# Substitutions in an antibody Fv modelled against a heavy-metal-associated domain

The target was a heavy-metal-associated domain-containing protein from Nakamurella, possibly a single domain of it.

Target sequence: MTQITSVPVLESFTTTFEVVGMTCSHCVGSVTGELTDTVLGVRNVQIDLASGEVIVVSAVPITESAATAAVEEAGYRLTPGSWR

Starting Fv, numbered sequentially along each chain: VH: QVQLTESGPGLVAPSQSLSITCTVSGFSLTFYSVHWVRQPPGKGLEWLVVIRLRGRTSYNSALKSRLSISKDNSKSQVFLKMNSLQTDDTAMYYCARNNIFDYWGQGTTLTVSS VL: DIELTQSPATLSVTPGDSVSLSCRASQSILVILHWYQQKSHESPRLLIKYASELESGIPSRFSGSGSGTDFTLSINSVETEDFGMYFCQQNLGFLSTFGGGTKLEIK

All structures and effects on binding were computed rather than measured, and reflect how a structure prediction model judged each interface.

## 1. VL Leu30Ile

VL Leu30Ile ranked far worse than the starting design, which served as the reference. In CDR-L1, Leu30 had rested against Val60 in a target loop, whereas the isoleucine variant could not be placed on the target with confidence. Both side chains are hydrophobic and equal in size, so branching nearer the backbone may have spoiled the fit.

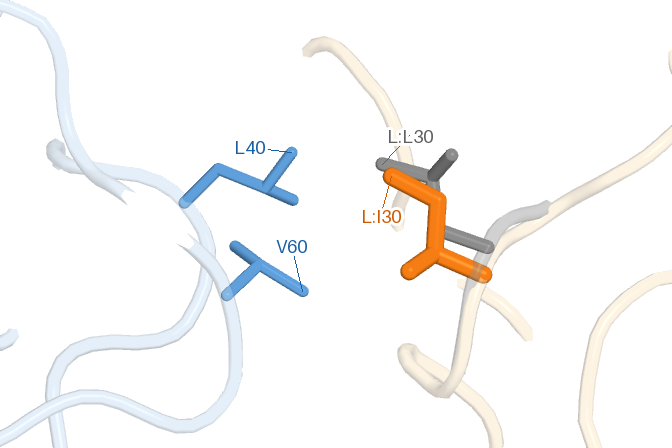
VL Leu30Ile near target Leu40 and Val60, with the old side chain gray, the new one orange and target residues blue. Only one of the repeated predictions is pictured each time, with dashes for its possible hydrogen bonds; only those that persist from model to model count as bonds in the text.

## 2. VH Arg52Asn

With VH Arg52Asn, the design came out far behind in the prediction. This CDR-H2 arginine had formed a salt bridge with Asp37 and lain against Thr38, both helical target residues. Asparagine is shorter and neutral, and loss of the charge pair plausibly explained why no reliable binding mode emerged.

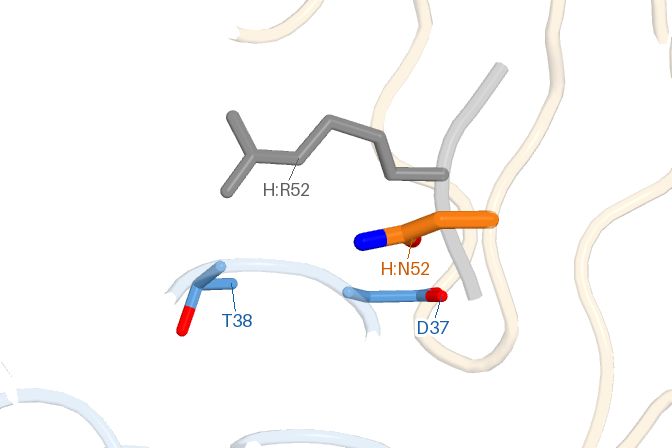
VH Arg52Asn beside target Asp37 and Thr38.

## 3. VL Glu53Arg and Leu92Phe

The pair VL Glu53Arg and Leu92Phe was strongly disfavored by the calculation. Glu53 in CDR-L2 had touched target Leu10 and formed a salt bridge with Arg43 on a target strand, while Leu92 in CDR-L3 had contacted target Leu40. The variant's placement was uncertain. Setting one arginine opposite another could have caused repulsion, although the substitutions were not tested separately.

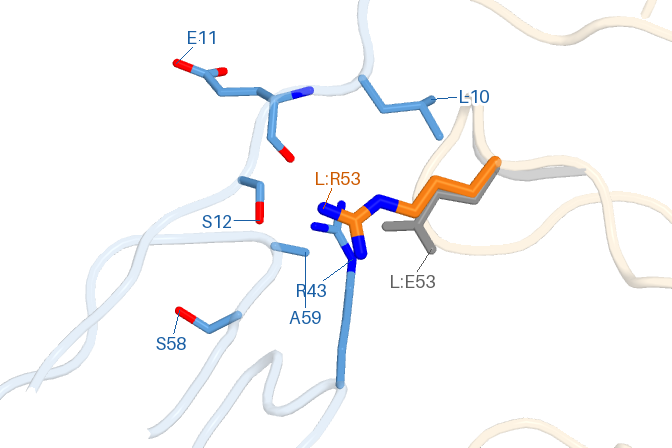
VL Glu53Arg laid onto the reference pose, near target Leu10, Arg43 and Ala59.

## 4. VH Phe31Ser

VH Phe31Ser was predicted to bind much more weakly. The CDR-H1 phenylalanine had covered target Gly29 and Ser30, whose small size leaves the helix surface accessible to a flat ring. Serine probably could not fill that space, and the model settled on no convincing complex.

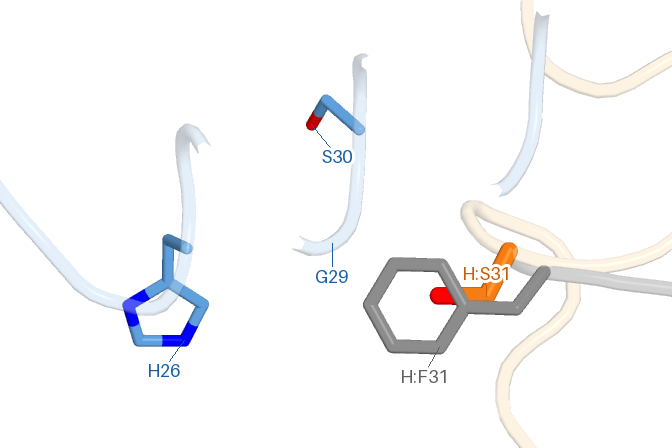
VH Phe31Ser facing target His26, Gly29 and Ser30.

## 5. VL Ile32Pro

Introducing VL Ile32Pro made the design rank far worse. Ile32 had made hydrophobic contact with target Leu40 and Val60, and with proline the docking became unreliable. Proline has less reach and restricts the backbone, so it may have both weakened the packing and distorted CDR-L1.

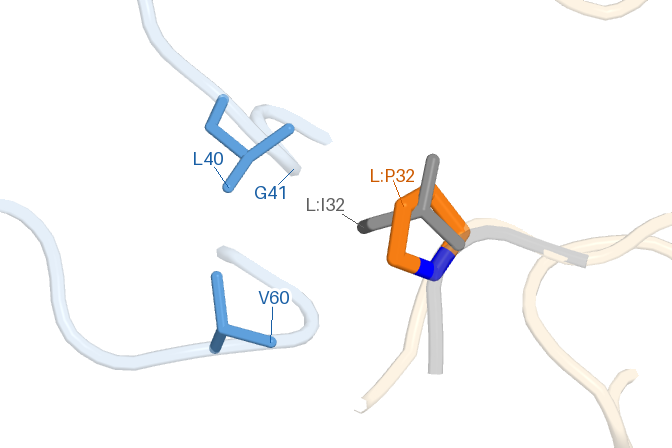
VL Ile32Pro laid onto the reference pose, near target Leu40, Gly41 and Val60.

## 6. VH Ser33Arg, VH Arg54Ile and VL Phe94Leu

Together, VH Ser33Arg, VH Arg54Ile and VL Phe94Leu fell far behind in the prediction. Ser33 had hydrogen-bonded to target Asp37, Arg54 had packed against target Glu73 and Ala74 and bonded to their backbone, and Phe94 had touched target Thr38. No dependable arrangement replaced these contacts. A bulky arginine might have crowded Asp37, and isoleucine lacks a polar side chain, but neither effect was isolated.

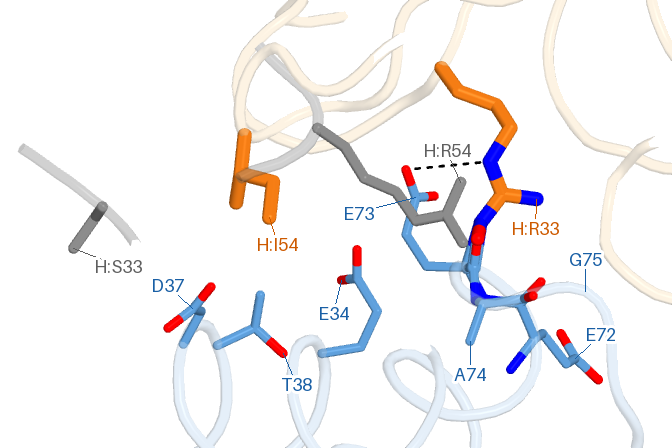
VH Arg54Ile and Ser33Arg near target Asp37, Thr38, Glu73 and Ala74.

## 7. VH Phe31Met

The calculation heavily disfavored VH Phe31Met. Methionine kept a sizeable hydrophobic side chain where the ring had met target Gly29 and Ser30, yet the position of the Fv remained doubtful. Taken with the serine result, this suggested that the site needed the broad, rigid shape of phenylalanine as well as its hydrophobicity.

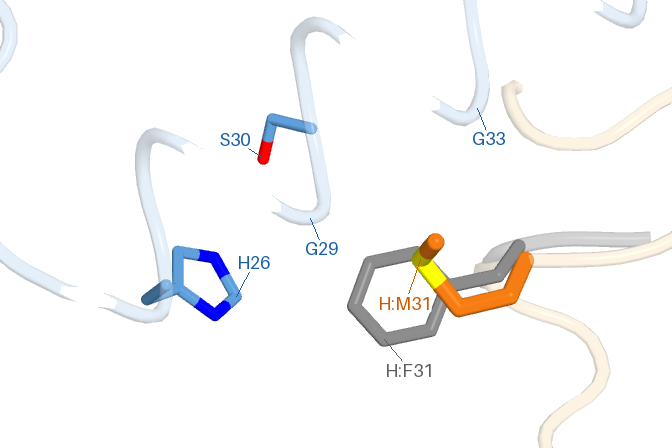
VH Phe31Met laid onto the reference pose, opposite target His26, Gly29, Ser30 and Gly33.

## 8. VH Tyr32Asp

VH Tyr32Asp ranked far below the reference. Tyr32 had made no consistent contact with the target, so direct contacts did not explain why the variant lacked a credible pose. The ring may have supported CDR-H1, holding its neighbors Phe31 and Ser33 in position.

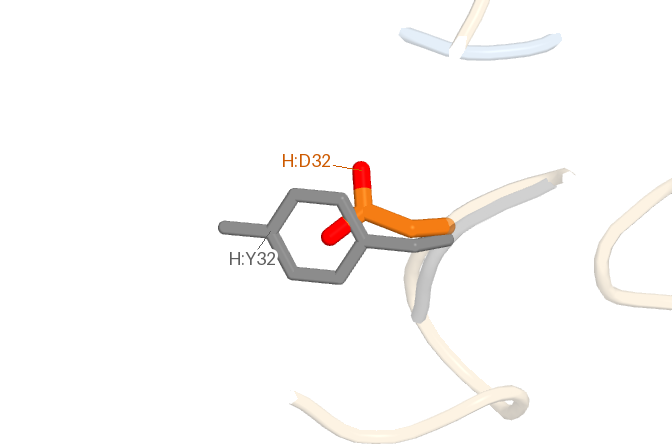
VH Tyr32Asp laid onto the reference pose, with no target residue close enough to be drawn.

## 9. VL Leu95Pro

VL Leu95Pro ranked far better and became the new reference. Neither residue at this CDR-L3 position touched the target consistently, and the adjacent Phe94 lost its contact with target Thr38, so the contacts did not account for the gain. Proline is common here in kappa light chains and may have stabilized a suitable loop conformation.

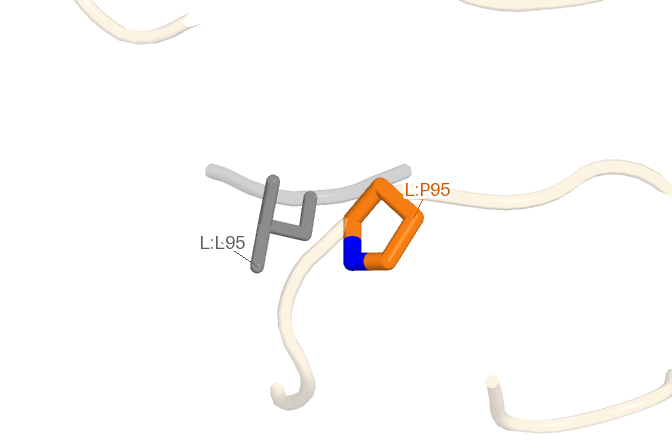
VL Leu95Pro, with no target residue close enough to be drawn.

## 10. VH Phe31Ile and VL Val31Phe

Combining VH Phe31Ile with VL Val31Phe gave much weaker predicted binding. In the reference, VH Phe31 spanned target His26, Gly29 and Ser30, and VL Val31 sat against target Ala59. The variant found no well-defined placement. Removal of the VH ring, poorly tolerated before, could have been sufficient, leaving the effect of the larger VL residue unknown.

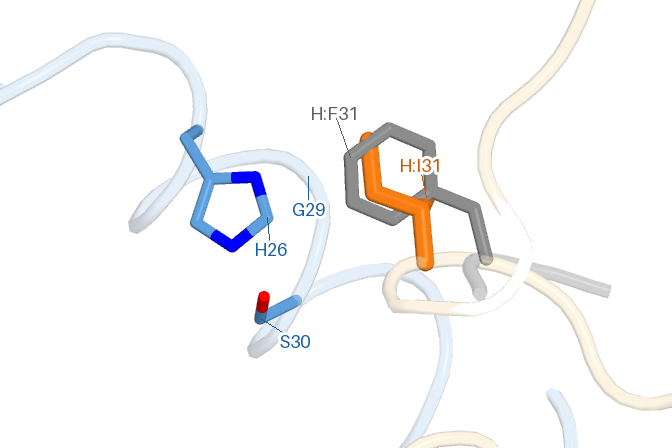
VH Phe31Ile opposite target His26, Gly29 and Ser30.

## 11. VL Glu53Asp and Leu92Tyr

The design with VL Glu53Asp and Leu92Tyr came out ahead in the prediction, and both substitutions entered the reference. The shorter Asp53 kept the salt bridge to target Arg43 but no longer touched Leu10. Tyr92 took over the packing against target Leu40, and VH Asn99 in CDR-H3 gained contact with target Asp37. Neither substitution could be credited alone. The tolerance of a ring at VL 92 did, however, point toward charge reversal as the likelier problem in design 3.

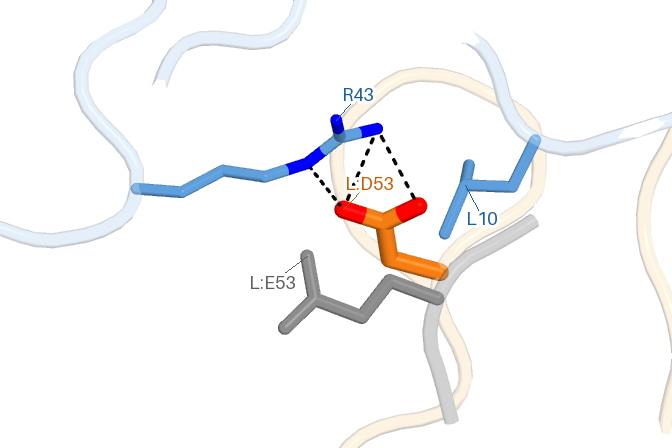
VL Glu53Asp beside target Leu10 and Arg43.

## 12. VH Leu53Gly and Arg56Glu

VH Leu53Gly with Arg56Glu ranked far worse. Leu53 had lain along the target helix at Gly33, Glu34 and Asp37, while Arg56 only grazed target Glu73 in this reference. Glycine removed the packing side chain, and glutamate introduced a negative charge near an acidic residue. Either could have left the complex as poorly defined as it was.

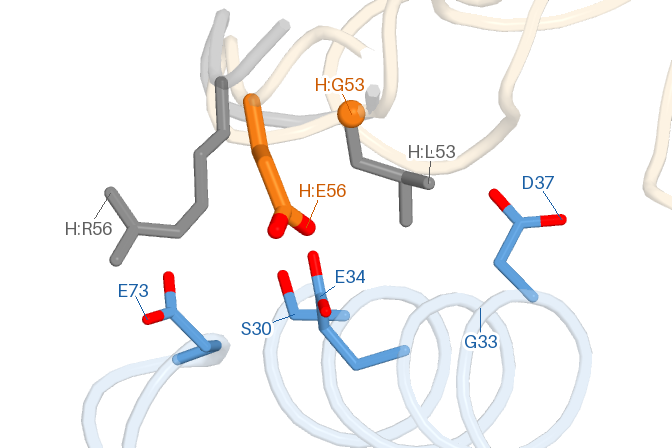
VH Leu53Gly and Arg56Glu near target Gly33, Glu34, Asp37 and Glu73.

## 13. VL Tyr50Lys

For VL Tyr50Lys, the model predicted far weaker binding. This CDR-L2 tyrosine had packed against target Gly41, Arg43 and Ala59 and hydrogen-bonded to the backbone of Val42. Lysine yielded no trustworthy pose, perhaps because it brought a positive charge into a closely packed site next to Arg43.

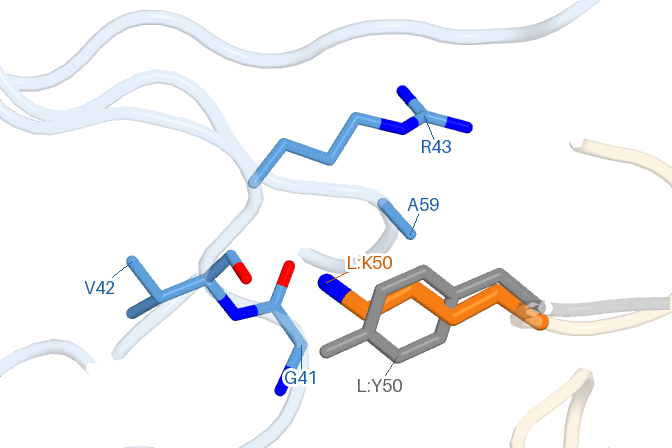
VL Tyr50Lys laid onto the reference pose, near target Gly41, Val42, Arg43 and Ala59.

## 14. VH Phe31Thr, VH Leu53Tyr and VL Asp53Thr

The combination of VH Phe31Thr, VH Leu53Tyr and VL Asp53Thr was strongly disfavored by the calculation. It removed the ring over target His26, Gly29 and Ser30, enlarged the residue against target Gly33, Glu34 and Asp37, and eliminated the charge paired with target Arg43. The resulting complex was too uncertain to interpret. Since replacing Phe31 alone had been so costly, little could be concluded about the other substitutions.

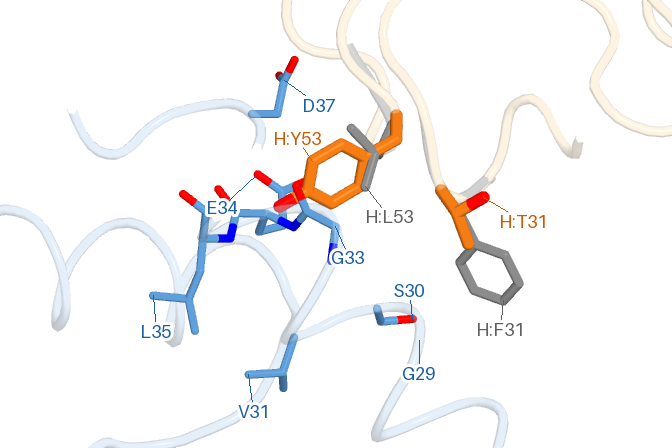
VH Leu53Tyr and Phe31Thr laid onto the reference pose, along target Gly29, Ser30, Gly33, Glu34 and Asp37.

## 15. VH Arg56Leu, VL Ser52Gly and VL Asp53Gln

With VH Arg56Leu, VL Ser52Gly and VL Asp53Gln, the design ranked worse. Leu56 lost the arginine's marginal contact with target Glu73, and Gly52 brushed target Pro8 where serine had brushed Leu10. Gln53 still reached target Arg43, but through a hydrogen bond instead of a salt bridge. Elsewhere, VH Arg54 gained packing against target Glu73, while VH Arg52 and Asn99 lost theirs against target Thr38 and Asp37, respectively. Poorer charge complementarity was a plausible but unisolated cause.

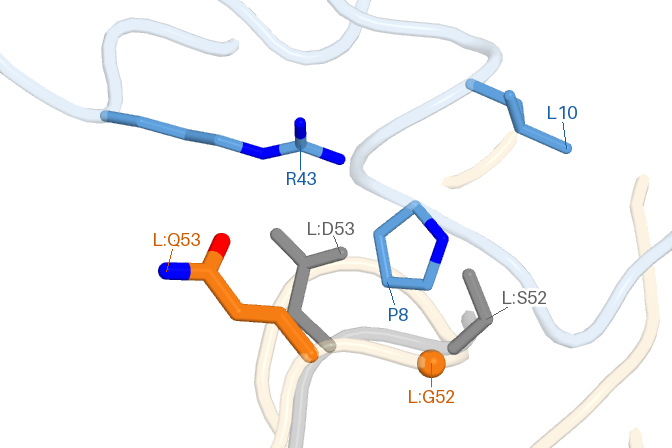
VL Asp53Gln and Ser52Gly near target Pro8, Leu10 and Arg43.

## 16. VH Thr30Asp, VH Arg54Lys and VL Tyr50Met

The set VH Thr30Asp, VH Arg54Lys and VL Tyr50Met was predicted to bind more tightly and was carried forward as the reference. Asp30 formed a hydrogen bond to target His26, where threonine had made no lasting contact. Lys54 stayed against target Ala74 but lost the bond to the Glu73 backbone. Met50 retained target Gly41 and Ala59 while giving up the Arg43 packing and the Val42 backbone bond, and VH Arg52 lost contact with target Thr38.

The new His26 bond may have outweighed these losses, although no design tested it alone. The tolerance of methionine at VL 50 suggested that lysine had suffered more from its charge than from the missing ring.

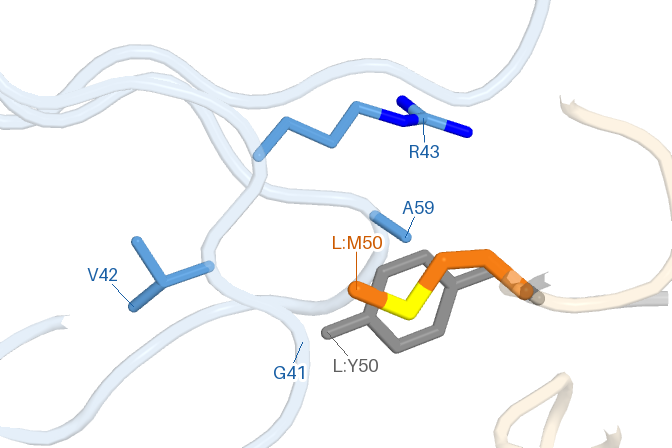
VL Tyr50Met beside target Gly41, Val42, Arg43 and Ala59.

## 17. VH Phe31Leu, VH Arg52Glu and VL Ser52Val

VH Phe31Leu, VH Arg52Glu and VL Ser52Val together came out far behind in the prediction. Leu31 reached target Gly29 but not His26 or Ser30, and Glu52 merely grazed target Thr38, without the former salt bridge to Asp37. Val52 gained contact with target Leu10, which serine had not held. The Fv shifted, losing the bond from VH Asp30 to target His26 and the salt bridge that VH Arg56 made with target Glu73 in this reference. Both VH substitutions probably contributed, given the earlier single replacements at those positions.

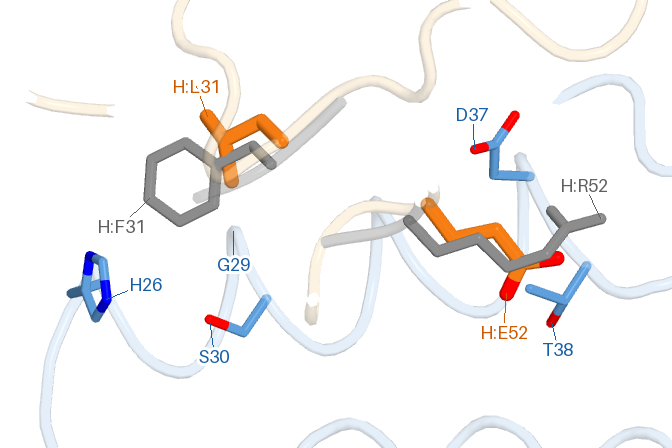
VH Phe31Leu and Arg52Glu near target His26, Gly29, Ser30, Asp37 and Thr38.

## The final design and the target's preferences

Design 16 was the best overall, ranking far better than the start with a confidently predicted interface. It carried VH Thr30Asp and Arg54Lys together with VL Tyr50Met, Glu53Asp, Leu92Tyr and Leu95Pro.

Final sequence: VH: QVQLTESGPGLVAPSQSLSITCTVSGFSLDFYSVHWVRQPPGKGLEWLVVIRLKGRTSYNSALKSRLSISKDNSKSQVFLKMNSLQTDDTAMYYCARNNIFDYWGQGTTLTVSS VL: DIELTQSPATLSVTPGDSVSLSCRASQSILVILHWYQQKSHESPRLLIKMASDLESGIPSRFSGSGSGTDFTLSINSVETEDFGMYFCQQNYGFPSTFGGGTKLEIK

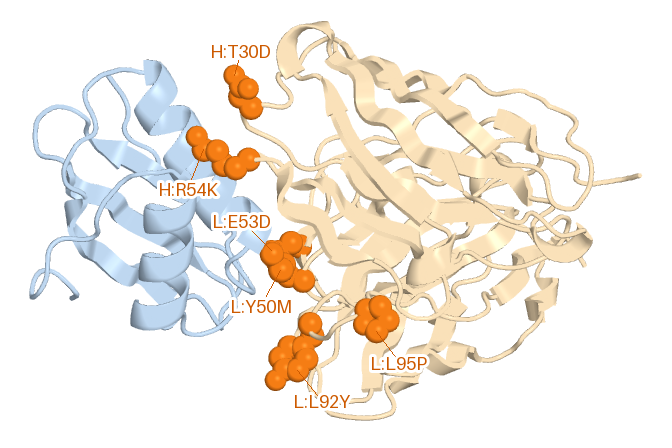
The final complex, with the target pale blue, the binder pale orange and side chains that differed from the start as orange spheres.

On the target's helices, the predictions favored phenylalanine at VH 31 over His26, Gly29 and Ser30, and arginine at VH 52 paired with Asp37. Target Asp37 was also engaged by VH Ser33, Leu53 and Asn99, the last bonding to the backbone of Thr36 and Asp37. With less direct evidence, they favored aspartate at VH 30 for target His26 and basic residues at VH 54 and 56 near target Ala74 and Glu73.

On the target's loops and strand, the favored designs placed VL Leu30 against Val60, Val31 against Ala59, an uncharged Met50 against Gly41 and Ala59, Tyr92 against Leu40, and an acidic residue at VL 53 opposite Arg43. Away from direct contact, the calculation favored proline at VL 95 and retention of VH Tyr32.

The predictions argued against replacing VH Phe31 or Arg52, placing positive charge near target Arg43, and introducing isoleucine at VL 30 or proline at VL 32. Designs that added negative charge opposite target Asp37 or Glu73 were also disfavored, although that change was never tested alone.